# Exploring an antibody interface with oyster sulfhydryl light chain

The target is sulfhydryl light chain from Ostreidae: MCEITDSQREDIKSAFNLFDKDNSGFIDAAELKTVLQTLKQNPTDKDVEDMIAELDKNGNKKIEYDEFEKFMADKFKSPDEAEEEMRNAFKIFDKDGSGKIDAKELRHAMKSLGETMTDGEVDEMIKAADQDSDGKVDYSEFVKIMMK

The starting antibody Fv, numbered sequentially along each chain: VH: EVQLQQSGPELVQPGASVKISCKTSGYTFKYGFMHWVKQSHGKSLEWIGGIRARNSLTSYKQSFKDKATLTVDKSSSTAYMELNSLTSEDSAVYYCATGLFDYWGQGTLVTVSA VL: DILLTQSPAILSVSPGERVSFSCRASQSVDDRLHWFQQRINGSPRLLIEYASKLASGIPSRFSGSGSGTDFTLTINSVESEDIADYYCQQGRSNPLTFGSGTKLEIK

Predicted starting complex, target first:
């Protein structure tokens, strides 16, 4: 459940409704950048392409309000809350409670959190996280890199 | 070593805009988060907002929503804050800080002349 | 917005004394309360994260405690380099907020 204020929800709804011309609960994916700019966001074209890929799950070039609201609510989380959610996602794979998981498990956890990162990007971050000699990653350090 | 180097002090006239830079080094900025914080003379710290470098999504304190604009340039590992329509109430030191607040820039003094 | 109230505004102590700083939140922030030091002309410096975890490079004379709404920063034996302003900050929810600060003076 998303933890946004009533004021934030009203802003999201108002921005979305400007482009939901038939009150269907949908907007064209092509309008996403403009909706975000109405919400005082300044994404690059690449960022918008990635967001469309996440939001238009069935490929019909429409974005549903409920999915958009969930997406925006996730992005309004405080850094402390976002860090805790990431730690919890990695902890699912930490069967022995060691604070470490292997690189494959790390990649799976990142994907489940909706992070669309290449294997090269993940490898780059793993190198920065002081991986130990047994091929496992200290995921608390990885989370710090993501939240830094 | 992690460093956040801010642009130098600004002396500007009322109604002007200013863009403060925060150049990062020593860590992978493109996946991180950057906070901006205001400190008026003799006063406490006030969070302005923050930006996720990877996707440029921002969160602002409501009072700064129409005053500040946060952006990033991932290729130069630099975050920016633009302050518009400046008044004497905007005179302050402005800081950037990493997402966990464990590293801070040196601060940028903005003085709006009367 | 979550209001953080720090008391007292000024603490004046002798070197070697134990000192405690109080921070009270207007609603529960769980353990998402962080402490910062700011020396004159300096940037804020993270001391304690998540109420009680000592930040990297911070001397062990600093400690933190509390949860929910009442939090305490303690310096076990004050040193002259500890002259600074001290702020609490909540990370529980946006907008993030800081306390009004407590100034530490050494007699």
């Amino acid at each position: 459940m998303c933890e946004i204020t009533d004021s934030q929800r009203e802003d999201i709804k108002s921005a979305f409704n400007l482009f939901d011309k038939d009150n269907s609960g949908f907007i064209d994916a092509a309008e996403l950048k403009t909706v975000l700019q109405t919400l005082k966001q300044n994404p690059t074209d690449k960022d918008v392409e990635d967001m469309i890929a996440e939001l238009d799950k069935n490929g019909n070039k429409k974005i549903e309000y409920d999915e958009f609201e969930k997406f925006m609510a996730d992005k309004f989380k405080s850094p402390d809350e976002a860090e805790e959610e990431m730690r919890n996602a990695f902890k699912i794979f930490d069967k022995d409670g060691s604070g470490k998981i292997d690189a494959k498990e790390l990649r799976h956890a990142m994907k489940s959190l909706g992070e669309t990162m290449t294997d090269g990007e993940v490898d780059e971050m793993i190198k920065a996280a002081d991986q130990d000699s047994d091929g496992k990653v200290d995921y608390s350090e990885f989370v710090k890199i993501m939240m830094k | 070593e992690v460093q956040l180097q801010q642009s130098g002090p600004e002396l500007v006239q009322p109604g002007a805009s200013v863009k403060i830079s925060c150049k990062t080094s020593g860590y992978t900025f493109k996946y991180g988060f950057m906070h901006w914080v205001k400190q008026s003379h003799g006063k406490s710290l006030e969070w302005i907002g923050g930006i996720r470098a990877r996707n440029s999504l921002t969160s602002y304190k409501q009072s700064f929503k129409d005053k500040a604009t946060l952006t990033v340039d991932k290729s130069s590992s630099t975050a920016y804050m633009e302050l518009n329509s400046l008044t004497s109430e905007d005179s302050a030191v402005y800081y950037c800080a990493t997402g966990l607040f464990d590293y801070w820039g040196q601060g940028t003094l903005v003085t709006v002349s009367a | 917005d979550i209001l953080l109230t720090q008391s007292p505004a000024i603490l004046s102590v002798s070197p070697g004394e134990r000192v405690s700083f109080s921070c009270r939140a207007s609603q529960s922030v769980d353990d998402r309360l962080h402490w910062f030091q700011q020396r004159i002309n300096g940037s804020p410096r993270l001391l304690i994260e998540y109420a009680s975890k000592l930040a990297s490079g911070i001397p062990s004379r600093f400690s933190g405690s509390g949860s929910g709404t009442d939090f305490t920063l303690t310096i076990n034996s004050v040193e002259s380099e500890d002259i600074a302003d001290y702020y609490c900050q909540q990370g529980r929810s946006n907008p993030l907020t800081f306390g009004s600060g407590t100034k530490l003076e050494i007699k």

All structures and effects on binding here are judgments from a computer model, not measurements.

## Heavy-chain L57K and light-chain Y50R

Heavy-chain Leu57 rests against target Gln41, Met51, Phe71 and Lys75, while light-chain Tyr50 hydrogen-bonds to target Asp80 and Glu83. What if both become positively charged?

Prediction: A large loss. Lys57 forms a salt bridge with target Asp74, but Arg50 finds no steady partner. Lost packing or lost hydrogen bonds could be responsible.

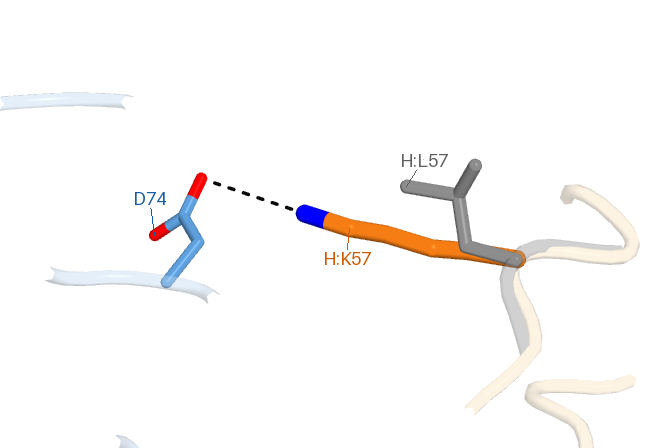
Heavy-chain L57K near target Asp74, with the old binder overlaid on the new pose (old side chain gray, new orange, target blue). Each close-up shows one of several predicted models, with close polar atoms joined by dashes; a bond that most other predictions lack is treated as absent in the text.

## Heavy-chain Y27D

Tyr27 in CDR-H1 lies against target Lys148. Can aspartate take its place?

Prediction: The mutation is very harmful. The model cannot place this mutant reliably, suggesting that an opposite charge is no substitute for the ring's packing.

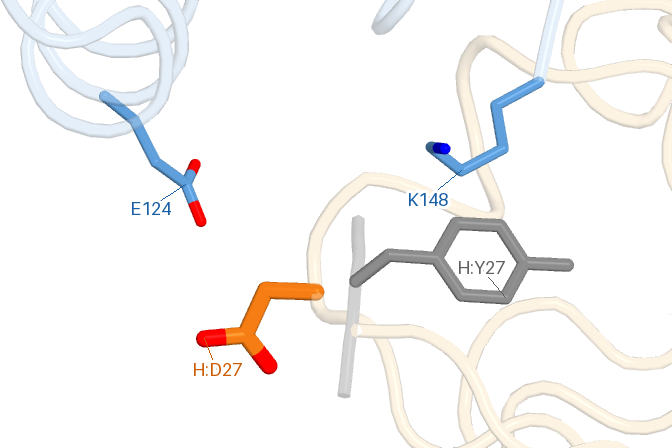
Heavy-chain Y27D overlaid on the parent's pose, near target Glu124 and Lys148.

## Heavy-chain S56N

Ser56 in CDR-H2 hydrogen-bonds to target Asp47. What does asparagine do here?

Prediction: It is harmless but no better, so the parent stays. Asn56 only grazes the target, which suggests the hydrogen bond is dispensable.

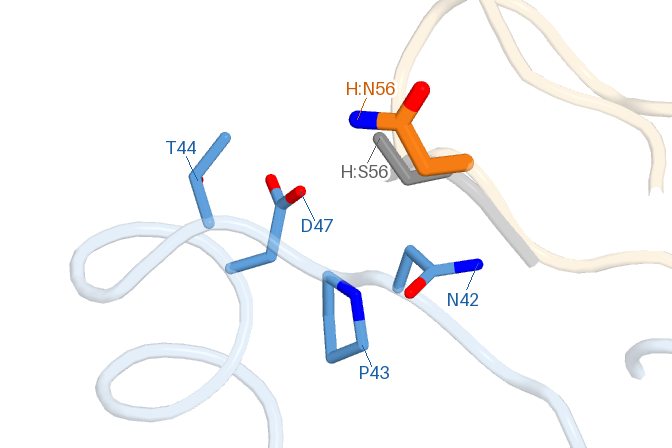
Heavy-chain S56N beside target Asn42, Pro43, Thr44 and Asp47.

## Light-chain N94H

Asn94 in CDR-L3 touches target Ser78. How does histidine compare?

Prediction: A loss. His94 still touches Ser78, so the local contact offers no explanation, although heavy-chain Arg54 loses its hydrogen bond to the backbone of target Thr116.

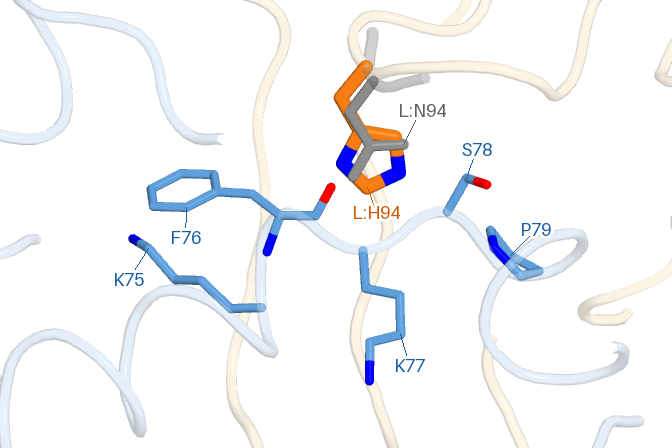
Light-chain N94H beside target Lys75 through Pro79.

## Light-chain R32K

Arg32 in CDR-L1 leans on target Asp80. Does a different positive side chain matter?

Prediction: Lysine is helpful, and this mutant becomes the parent. Lys32 keeps the Asp80 contact and adds a salt bridge to target Glu84. Its smaller charged tip may fit this acidic helix better.

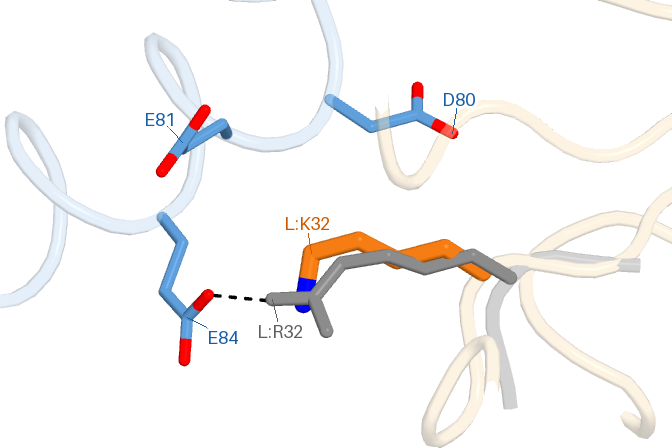
Light-chain R32K with target Asp80, Glu81 and Glu84.

## Heavy-chain S56D and T58A

In this parent's CDR-H2, Ser56 only brushes the target, while Thr58 hydrogen-bonds to target Gln41 through both backbone and side chain. What follows from changing both?

Prediction: A gain, and both mutations are carried forward. Ala58 retains the backbone bond, so the threonine hydroxyl seems unnecessary. Asp56 sits against target Asp47 despite their like charges. These contacts do not explain the gain, and neither mutation can be credited alone.

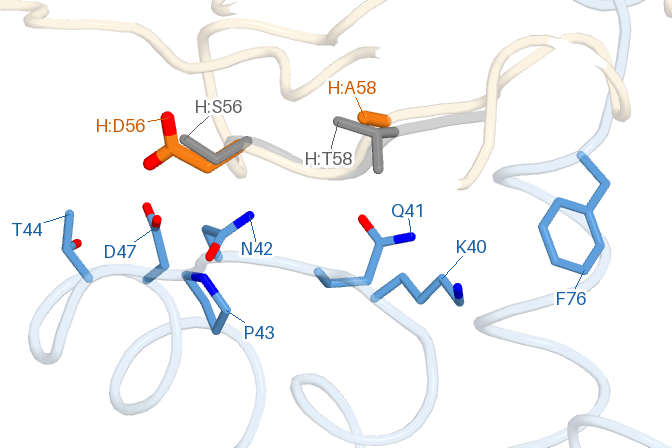
Heavy-chain S56D and T58A near target Gln41, Asn42 and Asp47.

## Heavy-chain D56L

Asp56 now puts a negative charge beside target Asp47. What if leucine replaces it?

Prediction: Little changes, and the parent keeps aspartate. Leu56 makes only glancing contact. Any relief from repulsion may be offset by lost packing, or the position may simply matter little.

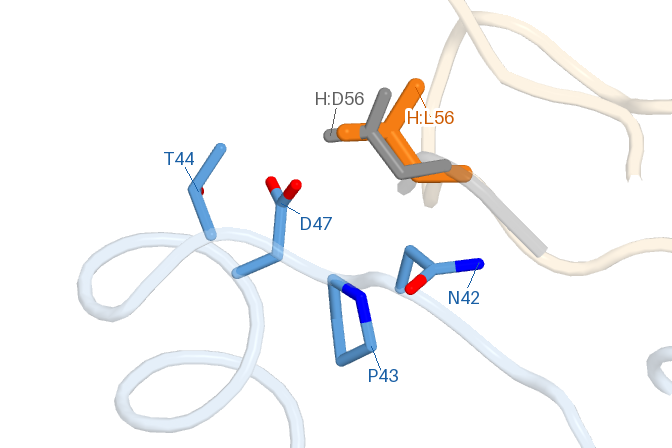
Heavy-chain D56L beside target Asn42, Pro43, Thr44 and Asp47.

## Light-chain L96D

Leu96 in CDR-L3 scarcely reaches target Ser78. How does aspartate fare there?

Prediction: The loss is large, and no dependable binding pose emerges. This position usually lies where the heavy and light chains meet, so a buried charge might unsettle the binding loops.

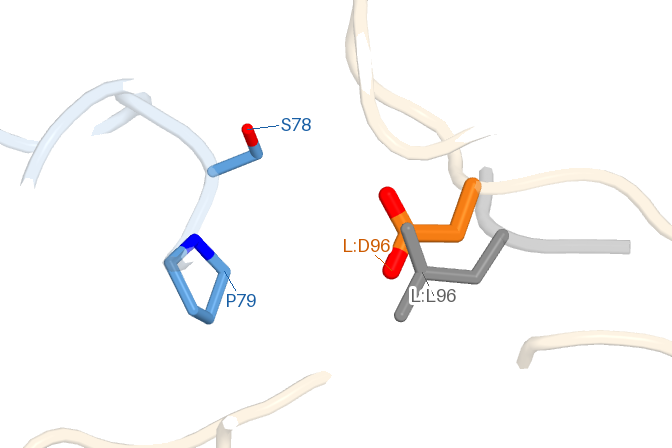
Light-chain L96D near target Ser78 and Pro79.

## Light-chain K32R

Lys32 touches target Asp80 and pairs with target Glu84. What happens when arginine returns?

Prediction: The reversal is harmful. Arg32 makes both contacts too, so the Glu84 salt bridge alone cannot explain lysine's advantage. Light-chain Arg92 loses a salt bridge to target Glu81, hinting at an effect on neighbors.

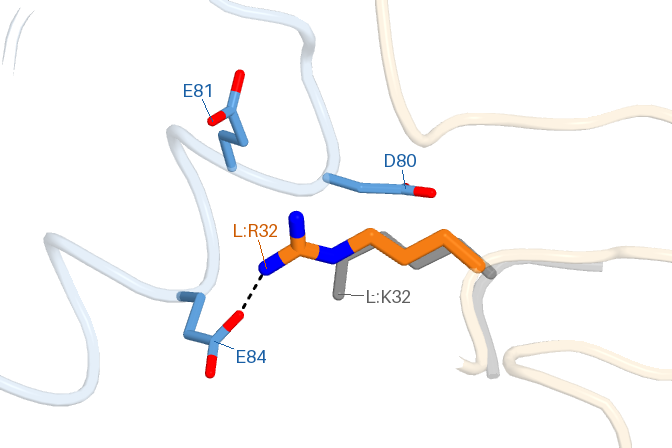
Light-chain K32R with target Asp80, Glu81 and Glu84.

## Heavy-chain Y27R and Y31W

In CDR-H1, Tyr27 contacts target Lys148. Tyr31 nestles among target Met117, Glu121, Met125 and Met146 and hydrogen-bonds to target Glu124. What do arginine and tryptophan bring?

Prediction: Together they are very harmful. Trp31 keeps the packing but not the hydrogen bond, and Arg27 puts positive charge near target Lys148, which loses contact with heavy-chain Thr98. Repulsion is a plausible cause, though tryptophan's bulk may contribute.

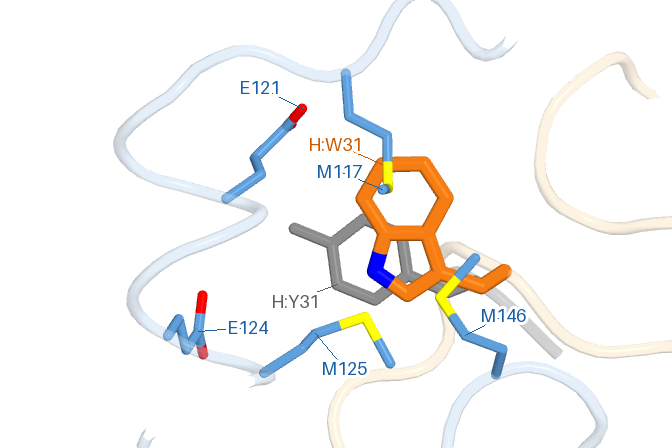
Heavy-chain Y31W among target Met117, Glu121, Glu124, Met125 and Met146.

## Heavy-chain N55Y

Asn55 in CDR-H2 skims target Asp47, Met51 and Lys75. Does a large aromatic side chain make a difference?

Prediction: It is harmless, without a gain, and is not kept. Tyr55 packs against target Met51 and Lys75 and hydrogen-bonds to target Glu54. Light-chain Asn94 meanwhile loses contact with target Ser78, which may cancel the benefit.

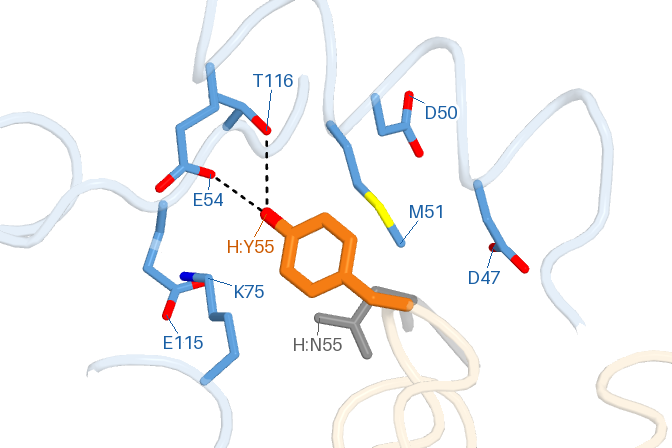
Heavy-chain N55Y near target Met51, Glu54 and Lys75.

## Heavy-chain Y31F

Tyr31 holds its ring against the target's methionine cluster while hydrogen-bonding to target Glu124. What does removing its hydroxyl do?

Prediction: It brings a gain, making this mutant the parent. Phe31 preserves the packing and now rests against Glu124 as well. A less polar ring probably suits the methionines, and the hydrogen bond may not have repaid the cost of taking the hydroxyl out of water.

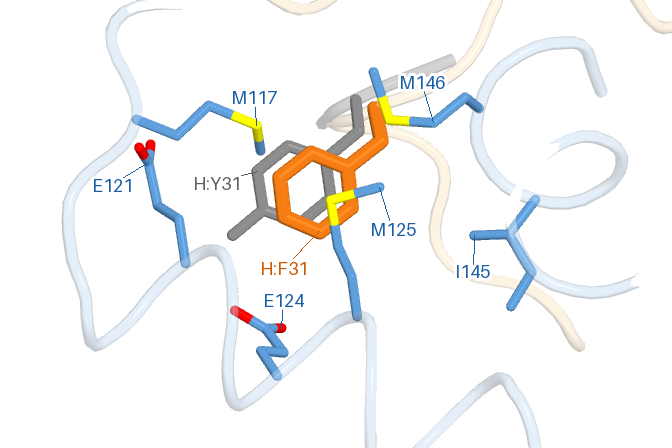
Heavy-chain Y31F among target Met117, Glu124, Met125 and Met146.

## Heavy-chain N55V

Asn55 remains just within reach of target Asp47, Met51 and Lys75. What about valine?

Prediction: This mutation is harmful. Val55 contacts Lys75, but heavy-chain Arg52 and Arg54 lose their hydrogen bonds to the target backbone at Met146 and Thr116. Valine branches close to the backbone and may distort CDR-H2.

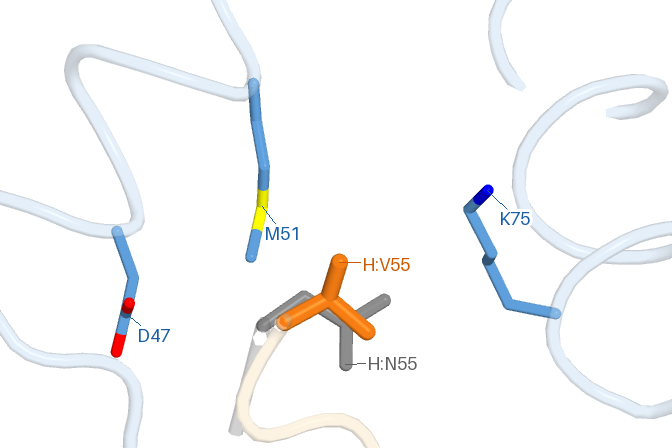
Heavy-chain N55V near target Asp47, Met51 and Lys75.

## Heavy-chain F31A and light-chain R92S

Heavy-chain Phe31 covers the target's methionine cluster, and the backbone of light-chain Arg92 hydrogen-bonds to target Ser78. What if both side chains shrink?

Prediction: A large loss, with the mutant's placement left uncertain. Removing the ring probably leaves the methionines uncovered, but its effect cannot be separated from that of R92S.

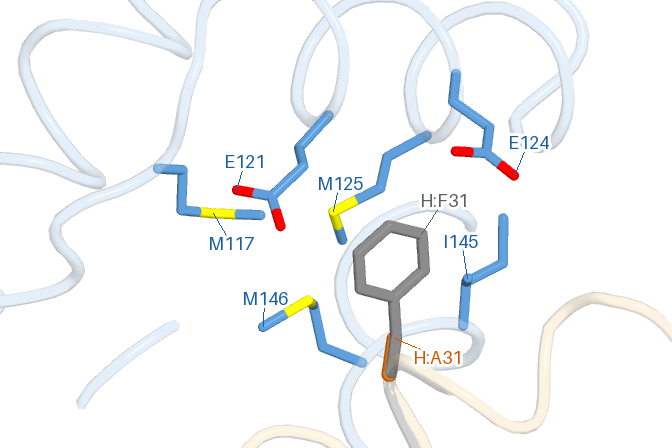
Heavy-chain F31A overlaid on the parent's pose, near target Met117, Met125 and Met146.

## Light-chain R32K with heavy-chain Y31F, S56D and T58A

The best design combines these mutations for a large predicted gain over the start, with a confidently modelled interface: VH: EVQLQQSGPELVQPGASVKISCKTSGYTFKFGFMHWVKQSHGKSLEWIGGIRARNDLASYKQSFKDKATLTVDKSSSTAYMELNSLTSEDSAVYYCATGLFDYWGQGTLVTVSA VL: DILLTQSPAILSVSPGERVSFSCRASQSVDDKLHWFQQRINGSPRLLIEYASKLASGIPSRFSGSGSGTDFTLTINSVESEDIADYYCQQGRSNPLTFGSGTKLEIK

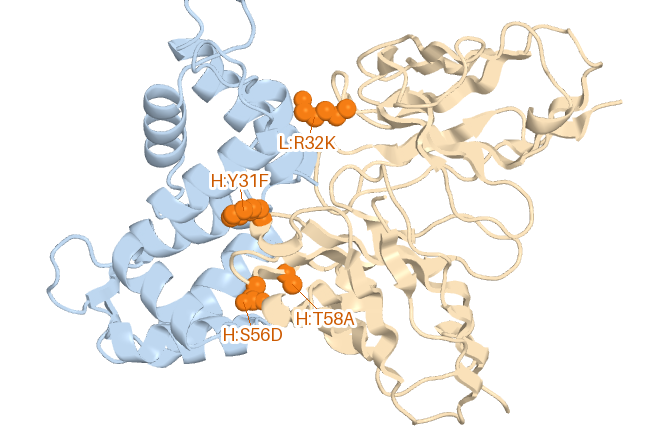
The final complex, with the target pale blue, the binder pale orange and the mutated side chains as orange spheres.

What does this target want from a binder?

The predictions favor phenylalanine at heavy-chain 31, against target Met117, Met125 and Met146. Around target Lys148, they favor keeping the ring of heavy-chain Tyr27, alongside heavy-chain Leu100 and the negative charge of heavy-chain Asp102. The target's acidic helix, from Asp80 to Glu84, is best met by lysine at light-chain 32, with hydrogen bonds from light-chain His34 and Tyr50.

In heavy-chain CDR-H2, the favored design keeps hydrophobic Leu57, reaches the target backbone with Arg52 and Arg54, and holds target Gln41 through the backbone of Ala58. Heavy-chain 56 tolerates varied side chains.

The predictions argue against aspartate at heavy-chain 27 or light-chain 96, valine at heavy-chain 55 and histidine at light-chain 94. They also disfavor the paired mutations that replace packing residues with positive or small side chains.